Changes to a minibinder against small T antigen

The target is small T antigen from an unclassified member of the Polyomaviridae.

Target sequence: MDKVLSREEAKELMGLIGLPLTCWGNLPLMKKKLAEARRRNHPDKGGCTATMARLNDLWSKAKSNLDAALKDPVLHQPVSFFWDTDFPTLGELLGPLWKPKLRETSHCMMFGLSACPCITCVLSREHRRRGKDWRRPMMWGMCWCFNCYLVWFGLPRTPAAHFWWSCILYNSTMDELGLWGKITLY

Starting binder sequence: MYSGHFLFILYLMLMAVLENESSSKGQIKRVIKRIRERFGISKEEMKEILREIHKRFPLPQDVEEIISLV

The two are predicted to dock like this:
Amino acid sequence: MDKVLSREEAKELMGLIGLPLTCWGNLPLMKKKLAEARRRNHPDKGGCTATMARLNDLWSKAKSNLDAALKDPVLHQPVSFFWDTDFPTLGELLGPLWKPKLRETSHCMMFGLSACPCITCVLSREHRRRGKDWRRPMMWGMCWCFNCYLVWFGLPRTPAAHFWWSCILYNSTMDELGLWGKITLY
Amino acid sequence: MYSGHFLFILYLMLMAVLENESSSKGQIKRVIKRIRERFGISKEEMKEILREIHKRFPLPQDVEEIISLV
């Protein structure tokens, strides 16, 4: 299924409809500007037929991706839709390796295993290395291990809490998570 | 003006508590306060951010109800 909008395709679409990239995902505004762009590019008004076809193709991909993102934003949203940063997200860096590298077993979510190389366990070990009491989170943004996340957000340990935590990690950078030199990217 | 990446990260953090049916208004308020304190965001700036988030991303509740918790 090769219907995923690339970073460059998203930039092209937003340029064609006359919106800055920071408006990505504002469907009412994007639809309004799309209608205006379609009128400008209509063959009856001297518009380029190839430009109209390209616009419609890009919109079809974008709508599909945005609709999917509303239902499962981590797994269905194309990586790097927010091009106003030069730093790729963890999900971009890992690509298809994201899911197997996130955790190996349910024990990773419960305990943080000492030898396990998964991201869940790495973050747990980094918390312990810093010597913080995990019942009281460090300053927010200093530790993103699963237990600190649960404490900071006041959440129960459930699959739903784990899901949203993984969405946050996927869209965070290596610098934000302190993962440089801690995980394998290939 | 806040970057789209920053708004999306804040959006995901908010969704983590808003989608949780067991989260109380007090818990949501506490998370908003912690976000504001972490990033040096005033209450008025946070209200602006919530309106910008609402323009871009779906929220499970009326945005004015969420703003009332700031």
């Amino acid at each position: 299924m090769d219907k995923v909008l690339s970073r460059e395709e998203a930039k092209e679409l937003m340029g064609l409809i006359g919106l800055p990239l920071t408006c990505w995902g504002n469907l009412p505004l994007m639809k309004k500007k799309l209608a205006e762009a379609r009128r400008r590019n209509h063959p009856d008004k001297g518009g380029c037929t190839a430009t109209m076809a390209r616009l419609n193709d890009l919109w079809s991909k974008a709508k599909s991706n945005l609709d999917a993102a509303l239902k499962d934003p981590v797994l269905h949203q194309p990586v790097s839709f927010f091009w106003d940063t030069d730093f790729p997200t963890l999900g971009e860096l890992l690509g298809p390796l994201w899911k197997p590298k996130l955790r190996e077993t349910s024990h990773c979510m419960m305990f943080g295993l000492s030898a396990c190389p998964c991201i869940t366990c790495v973050l747990s070990r980094e918390h312990r290395r810093r010597g913080k009491d995990w019942r009281r989170p460090m300053m927010w943004g200093m530790c993103w291990c699963f237990n600190c996340y649960l404490v900071w957000f006041g959440l129960p340990r459930t699959p739903a809490a784990h899901f949203w935590w993984s969405c946050i990690l996927y869209n965070s950078t290596m610098d934000e998570l302190g993962l440089w030199g801690k995980i394998t990217l290939y | 003006m806040y970057s789209g990446h920053f708004l999306f990260i804040l959006y995901l953090m908010l969704m983590a508590v808003l989608e949780n049916e067991s989260s109380s208004k007090g818990q949501i308020k506490r998370v908003i306060k912690r976000i504001r304190e972490r990033f040096g965001i005033s209450k008025e700036e946070m209200k602006e951010i919530l309106r910008e988030i609402h323009k871009r991303f779906p929220l499970p509740q009326d945005v004015e109800e969420i703003i009332s918790l700031v």

Each binding outcome is computed from a predicted structure, and neither is measured.

Variant A16S/N20E/F39I greatly underperforms the starting design in silico. Originally, Ala16 in binder helix 1 nestles among target Tyr149, Phe153 and Trp164, and binder loop residue Asn20 meets target Leu155. Binder Phe39, in helix 2, has no consistent contact. The variant cannot be placed reliably, but a hydroxyl and a charge plausibly suit this hydrophobic patch poorly. The start remains the working design.

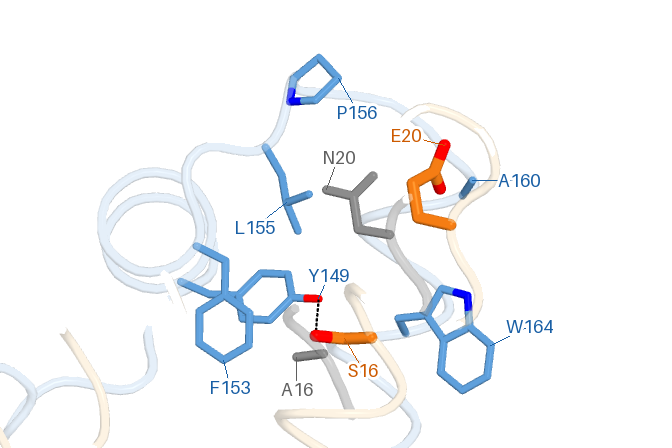
A16S and N20E near target Tyr149, Phe153, Leu155 and Trp164, with old side chains gray, new ones orange and target residues blue. The close-ups each come from a single predicted structure, whose polar contacts are dashed; the text counts only contacts that most of the models share.

With I35V/L59F, predicted affinity falls sharply. Neither binder Ile35, in helix 2, nor loop residue Leu59 has a regular target partner beforehand. The binder moves, bringing its Val35 against target Phe153 and its Ala16, instead of Asn20, against target Leu155. Binder Phe59 finds no lasting contact. These contacts do not explain so large a loss.

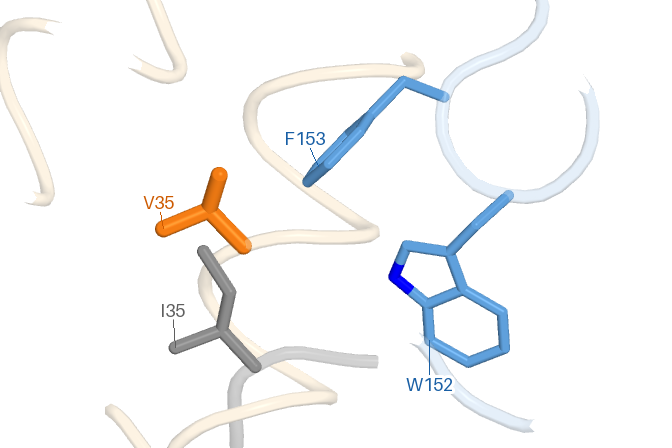
I35V with target Trp152 and Phe153.

A16Y/E19L/I35V is far less likely to bind, by the model. It puts a large ring where binder Ala16 fits among three target aromatics, and removes the carboxylate of binder Glu19 beside target Trp164. No dependable binding arrangement emerges. Crowding at position 16 is a reasonable guess, though either of the other changes could contribute.

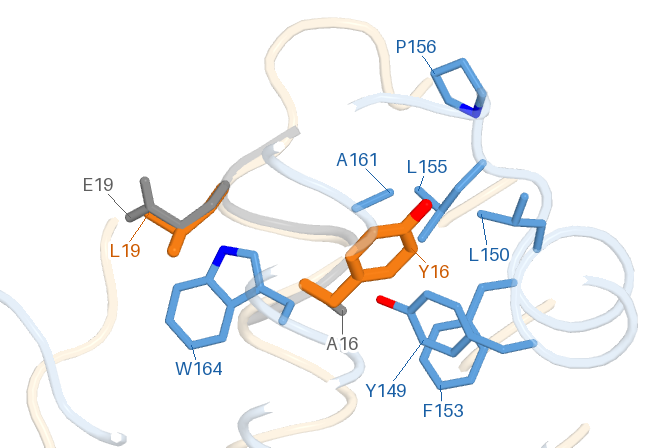
A16Y and E19L, overlaid on the earlier pose, with target Tyr149, Phe153, Leu155 and Trp164.

H5N/A16E/K55L is predicted to destabilize the complex severely. In the working design, His5 of helix 1 rests against target Thr85 and Glu176, and the backbone of Lys55 in helix 3 hydrogen-bonds to target Asn26. The variant's placement is uncertain. Burying a glutamate at binder position 16 would cost it its surrounding water, which may be part of the penalty.

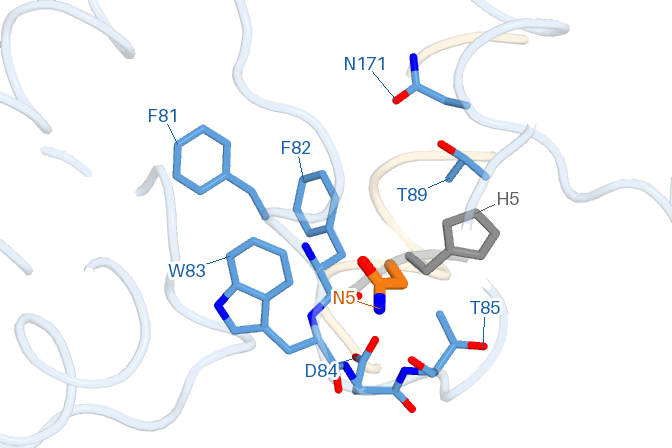
H5N, overlaid on the earlier pose, with target Phe81, Asp84 and Thr85.

For S3A/M13Q/N20I, predicted affinity falls steeply. Binder Ser3, in the opening loop, only grazes target Asp84, while binder Asn20 lies against target Leu155. Met13 of helix 1 touches target Trp144 and Phe153, rings that probably suit its thioether better than a polar amide. The variant yields no trustworthy complex in which to check this.

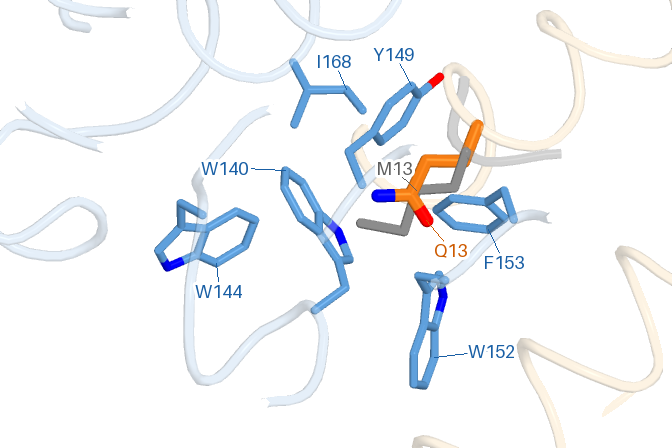
M13Q among target Trp140, Trp144, Phe153 and Ile168.

F8V/A16L/S22N underperforms by a wide margin in silico. It removes the ring that binder Phe8, in helix 1, lays against target Phe82 and Asn171, and alters binder loop residue Ser22, which skims target Pro156. The new contacts are uncertain. Leucine at binder position 16 is hydrophobic like its surroundings, so any harm there more likely comes from size.

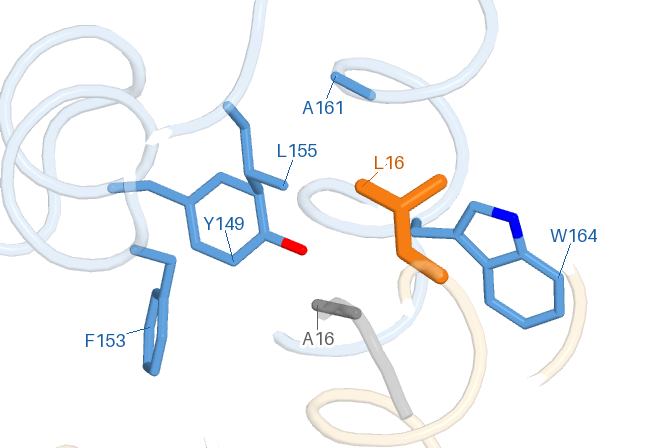
A16L facing target Tyr149, Phe153, Leu155 and Trp164.

The model makes H5F/I9Y/K55T much less likely to bind. The binder repositions, and its residue 5 trades target Thr85 and Glu176 for Phe81 and Asn171. Where Ile9 of helix 1 touches target Asn171, Tyr9 reaches target Phe81 and Ile168 and hydrogen-bonds to Ser172. Binder Thr55 loses the bond to target Asn26. The new aromatic contacts apparently do not make up for the rearrangement.

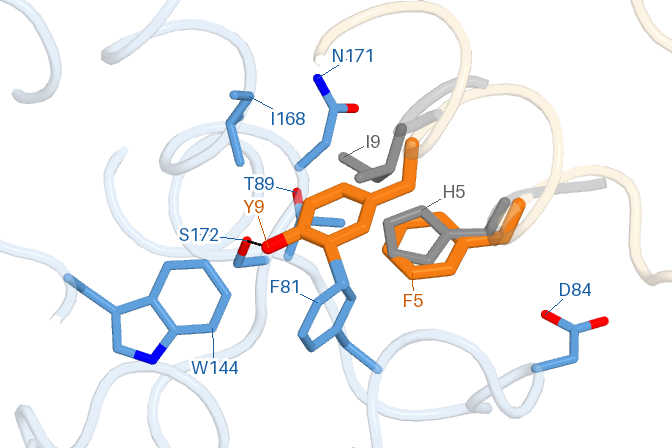
H5F and I9Y near target Phe81, Ile168, Asn171 and Ser172, with the old binder overlaid on the new pose.

Predicted affinity falls with R34L/P58W. Arg34, in binder helix 2, lies along target Trp152 and hydrogen-bonds to its backbone. Leucine still touches that residue and adds packing and a main-chain bond to target Trp140, but its side chain cannot donate a hydrogen bond. Binder Arg30 bonds to the Trp152 backbone instead. The loop change at binder Pro58 also forfeits contact with target Leu70, so either change could be responsible.

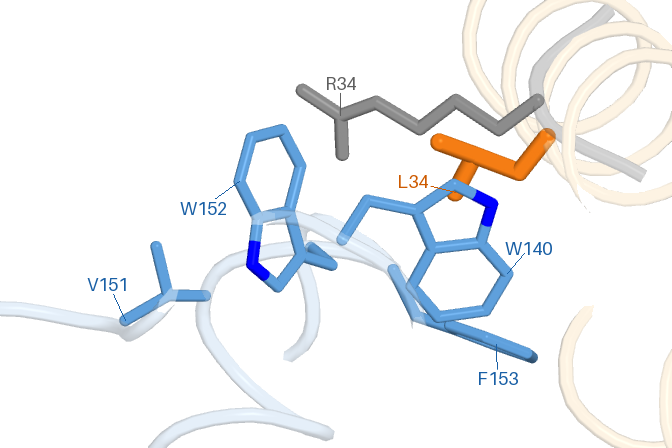
R34L beside target Trp140, Trp152 and Phe153.

I35V/F39N is predicted to destabilize the complex greatly. Neither helix 2 residue contacts the target consistently in the working design, and the variant has no reliable placement, so contacts offer no explanation. Smaller or more polar side chains here might weaken the binder's own core.

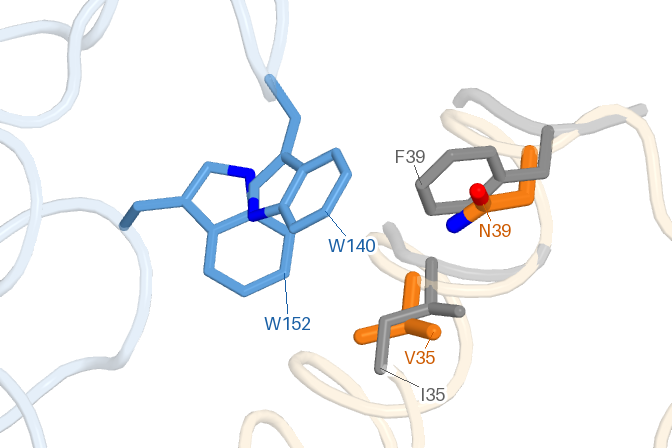
F39N and I35V, overlaid on the earlier pose, with target Trp140 and Trp152.

In silico, L12S/F57M heavily underperforms the working design. Leu12, midway along binder helix 1, spans target Trp164, Cys167, Ile168 and Asn171, whereas serine reaches only Trp164 and Ile168. Binder loop residue 57 loses a faint contact with target Trp24. As the binder resettles, it gains some contacts, including its Tyr11 against target Trp164, but its Met13 leaves target Trp144. Losing leucine's central hydrophobic bulk is the likelier cause.

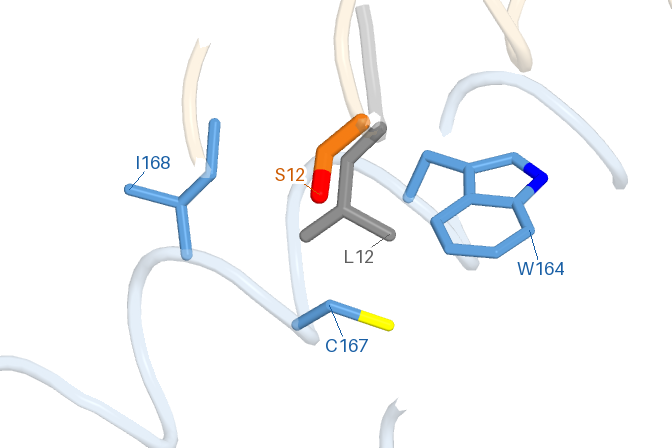
L12S at target Trp164, Cys167 and Ile168, with the old binder overlaid on the new pose.

I9F/L12F/M13Q is much less likely to bind, according to the model. All three changes lie on the contact face of helix 1, where binder Ile9 and Leu12 share target Asn171 and binder Met13 meets target Trp144 and Phe153. Two rigid rings may crowd this face while glutamine makes it more polar, though the variant's own contacts are unresolved.

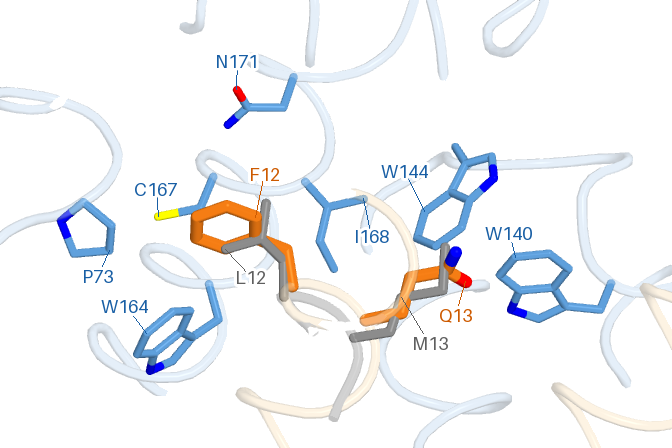
L12F and M13Q, overlaid on the earlier pose, with target Trp144, Trp164, Ile168 and Asn171.

V17A/F39W brings a large fall in predicted affinity. Shortening Val17 in binder helix 1 removes its contact with target Phe153, and binder Trp39 merely brushes target Trp140. The binder shifts, so that its Arg30 engages target Val151 and Phe153, but its Met13, Asn20 and Arg38 part from target Trp144, Leu155 and Trp140, respectively. The lost packing seems to outweigh the gains.

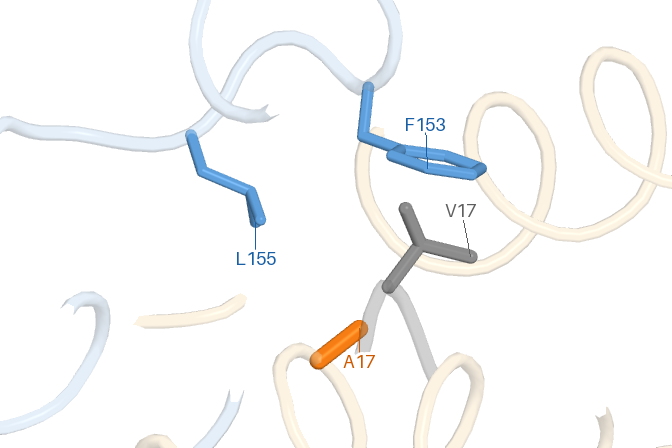
V17A next to target Phe153 and Leu155.

F8K/R38L outperforms the working design in silico. Binder Lys8 gives up phenylalanine's contact with target Phe82 but adds a hydrogen bond to target Asn171. In helix 2, Leu38 keeps arginine's contact with target Trp140 and also reaches Met139, a sensible setting for a nonpolar side chain. The binder adjusts, with its Ile9 gaining target Ile168 and its Ala16 replacing Asn20 against target Leu155. Neither change can be credited alone, and both enter the working design.

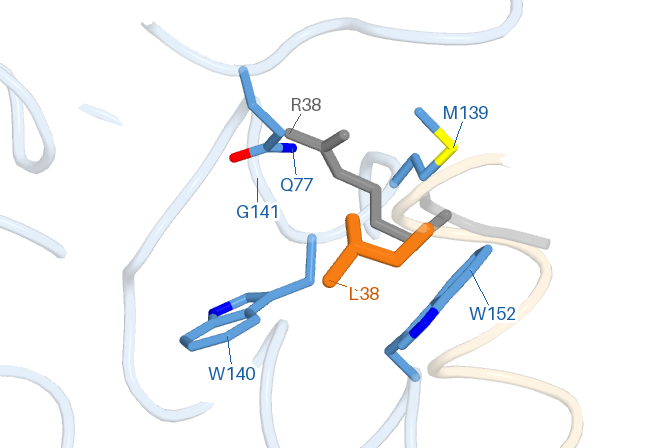
R38L near target Met139 and Trp140, with the old binder overlaid on the new pose.

Made on this new working design, G4H/R34F/L38Y is predicted to destabilize the complex. Binder His4, in helix 1, loses glycine's light touch on target Asp84. Binder Phe34 spreads over target Met139, Trp140, Trp152 and Phe153 but lacks arginine's hydrogen bonds to Trp152. Binder Tyr38 meets target Trp140 and Gly141 and bonds through its backbone to target Gln77. As with R34L, extra hydrophobic contact may be a poor trade for arginine's bonding.

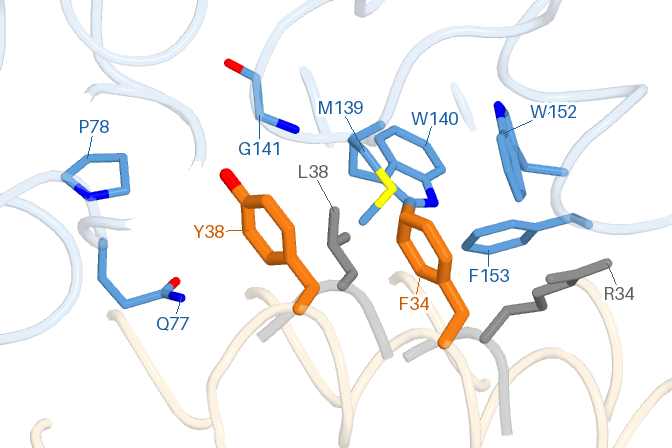
L38Y and R34F with target Gln77, Trp140, Trp152 and Phe153.

With I9M/A16G/R30H, predicted affinity rises. Binder Met9 retains isoleucine's partners, target Phe81, Ile168 and Asn171, with a more flexible chain. Where binder Ala16 presses on target Leu155 and Trp164, Gly16 only skims them and Tyr149. His30, in helix 2, turns arginine's glancing contact with target Phe153 into firmer packing. Glycine may let the helix seat more comfortably, although its effect is not isolated. All three changes join the working design.

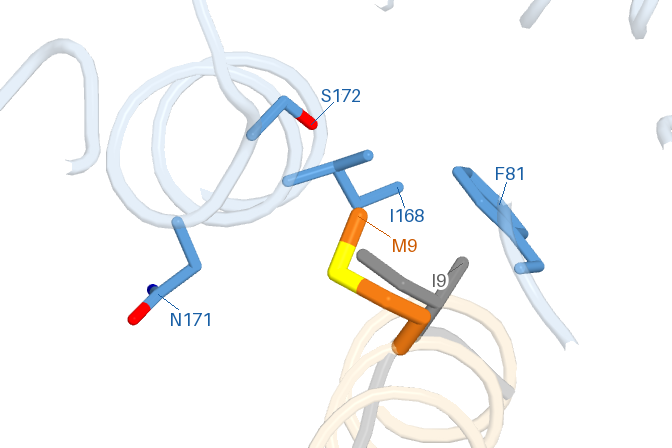
I9M among target Phe81, Ile168, Asn171 and Ser172.

M1S/E19D leaves predicted affinity essentially unchanged. Binder residue 1 has no persistent target contact in either form. Binder Asp19, like glutamate, lies against target Trp164 and hydrogen-bonds to it, suggesting that either acid can reach this partner. Neither change is kept.

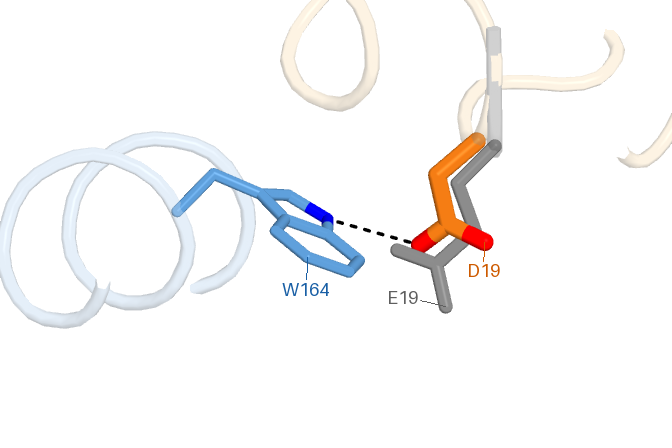
E19D beside target Trp164.

G16A/L38R, which restores two starting residues, is less likely to bind than the working design, by the model. Binder Ala16 again presses on target Leu155 and Trp164. Binder Arg38 keeps leucine's contact with target Trp140, bonds to its backbone and adds target Met139. These added contacts do not explain the decline, though it agrees with the earlier gains from variants carrying Gly16 and Leu38.

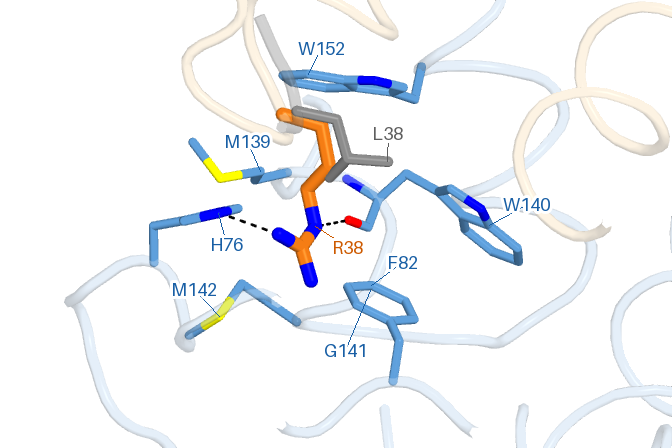
L38R with target Met139, Trp140 and Gly141.

The best design overall carries F8K/I9M/A16G/R30H/R38L. It outperforms the start in silico, and its interface is predicted with confidence.

Final sequence: MYSGHFLKMLYLMLMGVLENESSSKGQIKHVIKRIRELFGISKEEMKEILREIHKRFPLPQDVEEIISLV

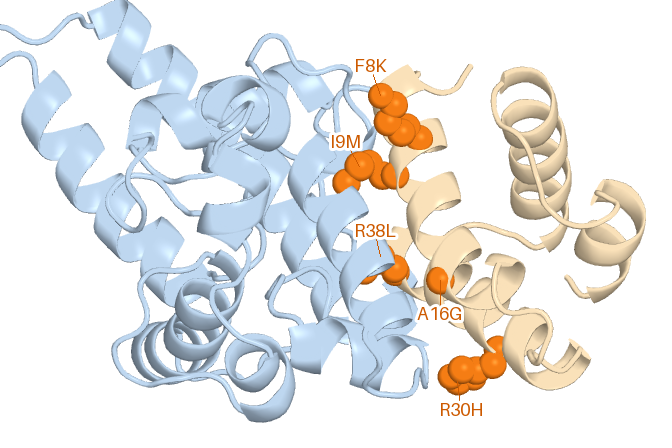
The final complex, with the target pale blue, the binder pale orange and side chains that differ from the start as orange spheres.

The predictions favor a binder whose first two helices cover the target's aromatic surface with mostly moderate-sized hydrophobic side chains. On helix 1, Leu12 sits against target Trp164, Cys167, Ile168 and Asn171. It is flanked by binder Met9, on target Phe81 and Ile168, and binder Met13, on target Trp140 and Phe153. Binder position 16 fares best when tiny, as glycine. On helix 2, His30, Val31 and Ile35 surround target Phe153, and binder Leu38 covers target Trp140. The favored polar partners are binder His5 for target Glu176, Lys8 for target Asn171, either acid at 19 for target Trp164, and Arg34 for the backbone of target Trp152.

On the binder, the predictions disfavor anything larger than alanine at 16, polar residues at 12 or 13, aromatic rings at 9, hydrophobic replacements for Arg34, and trimming Val17 or Ile35. Because every variant combines changes, each of these preferences is an inference, and added contacts alone do not guarantee higher predicted affinity.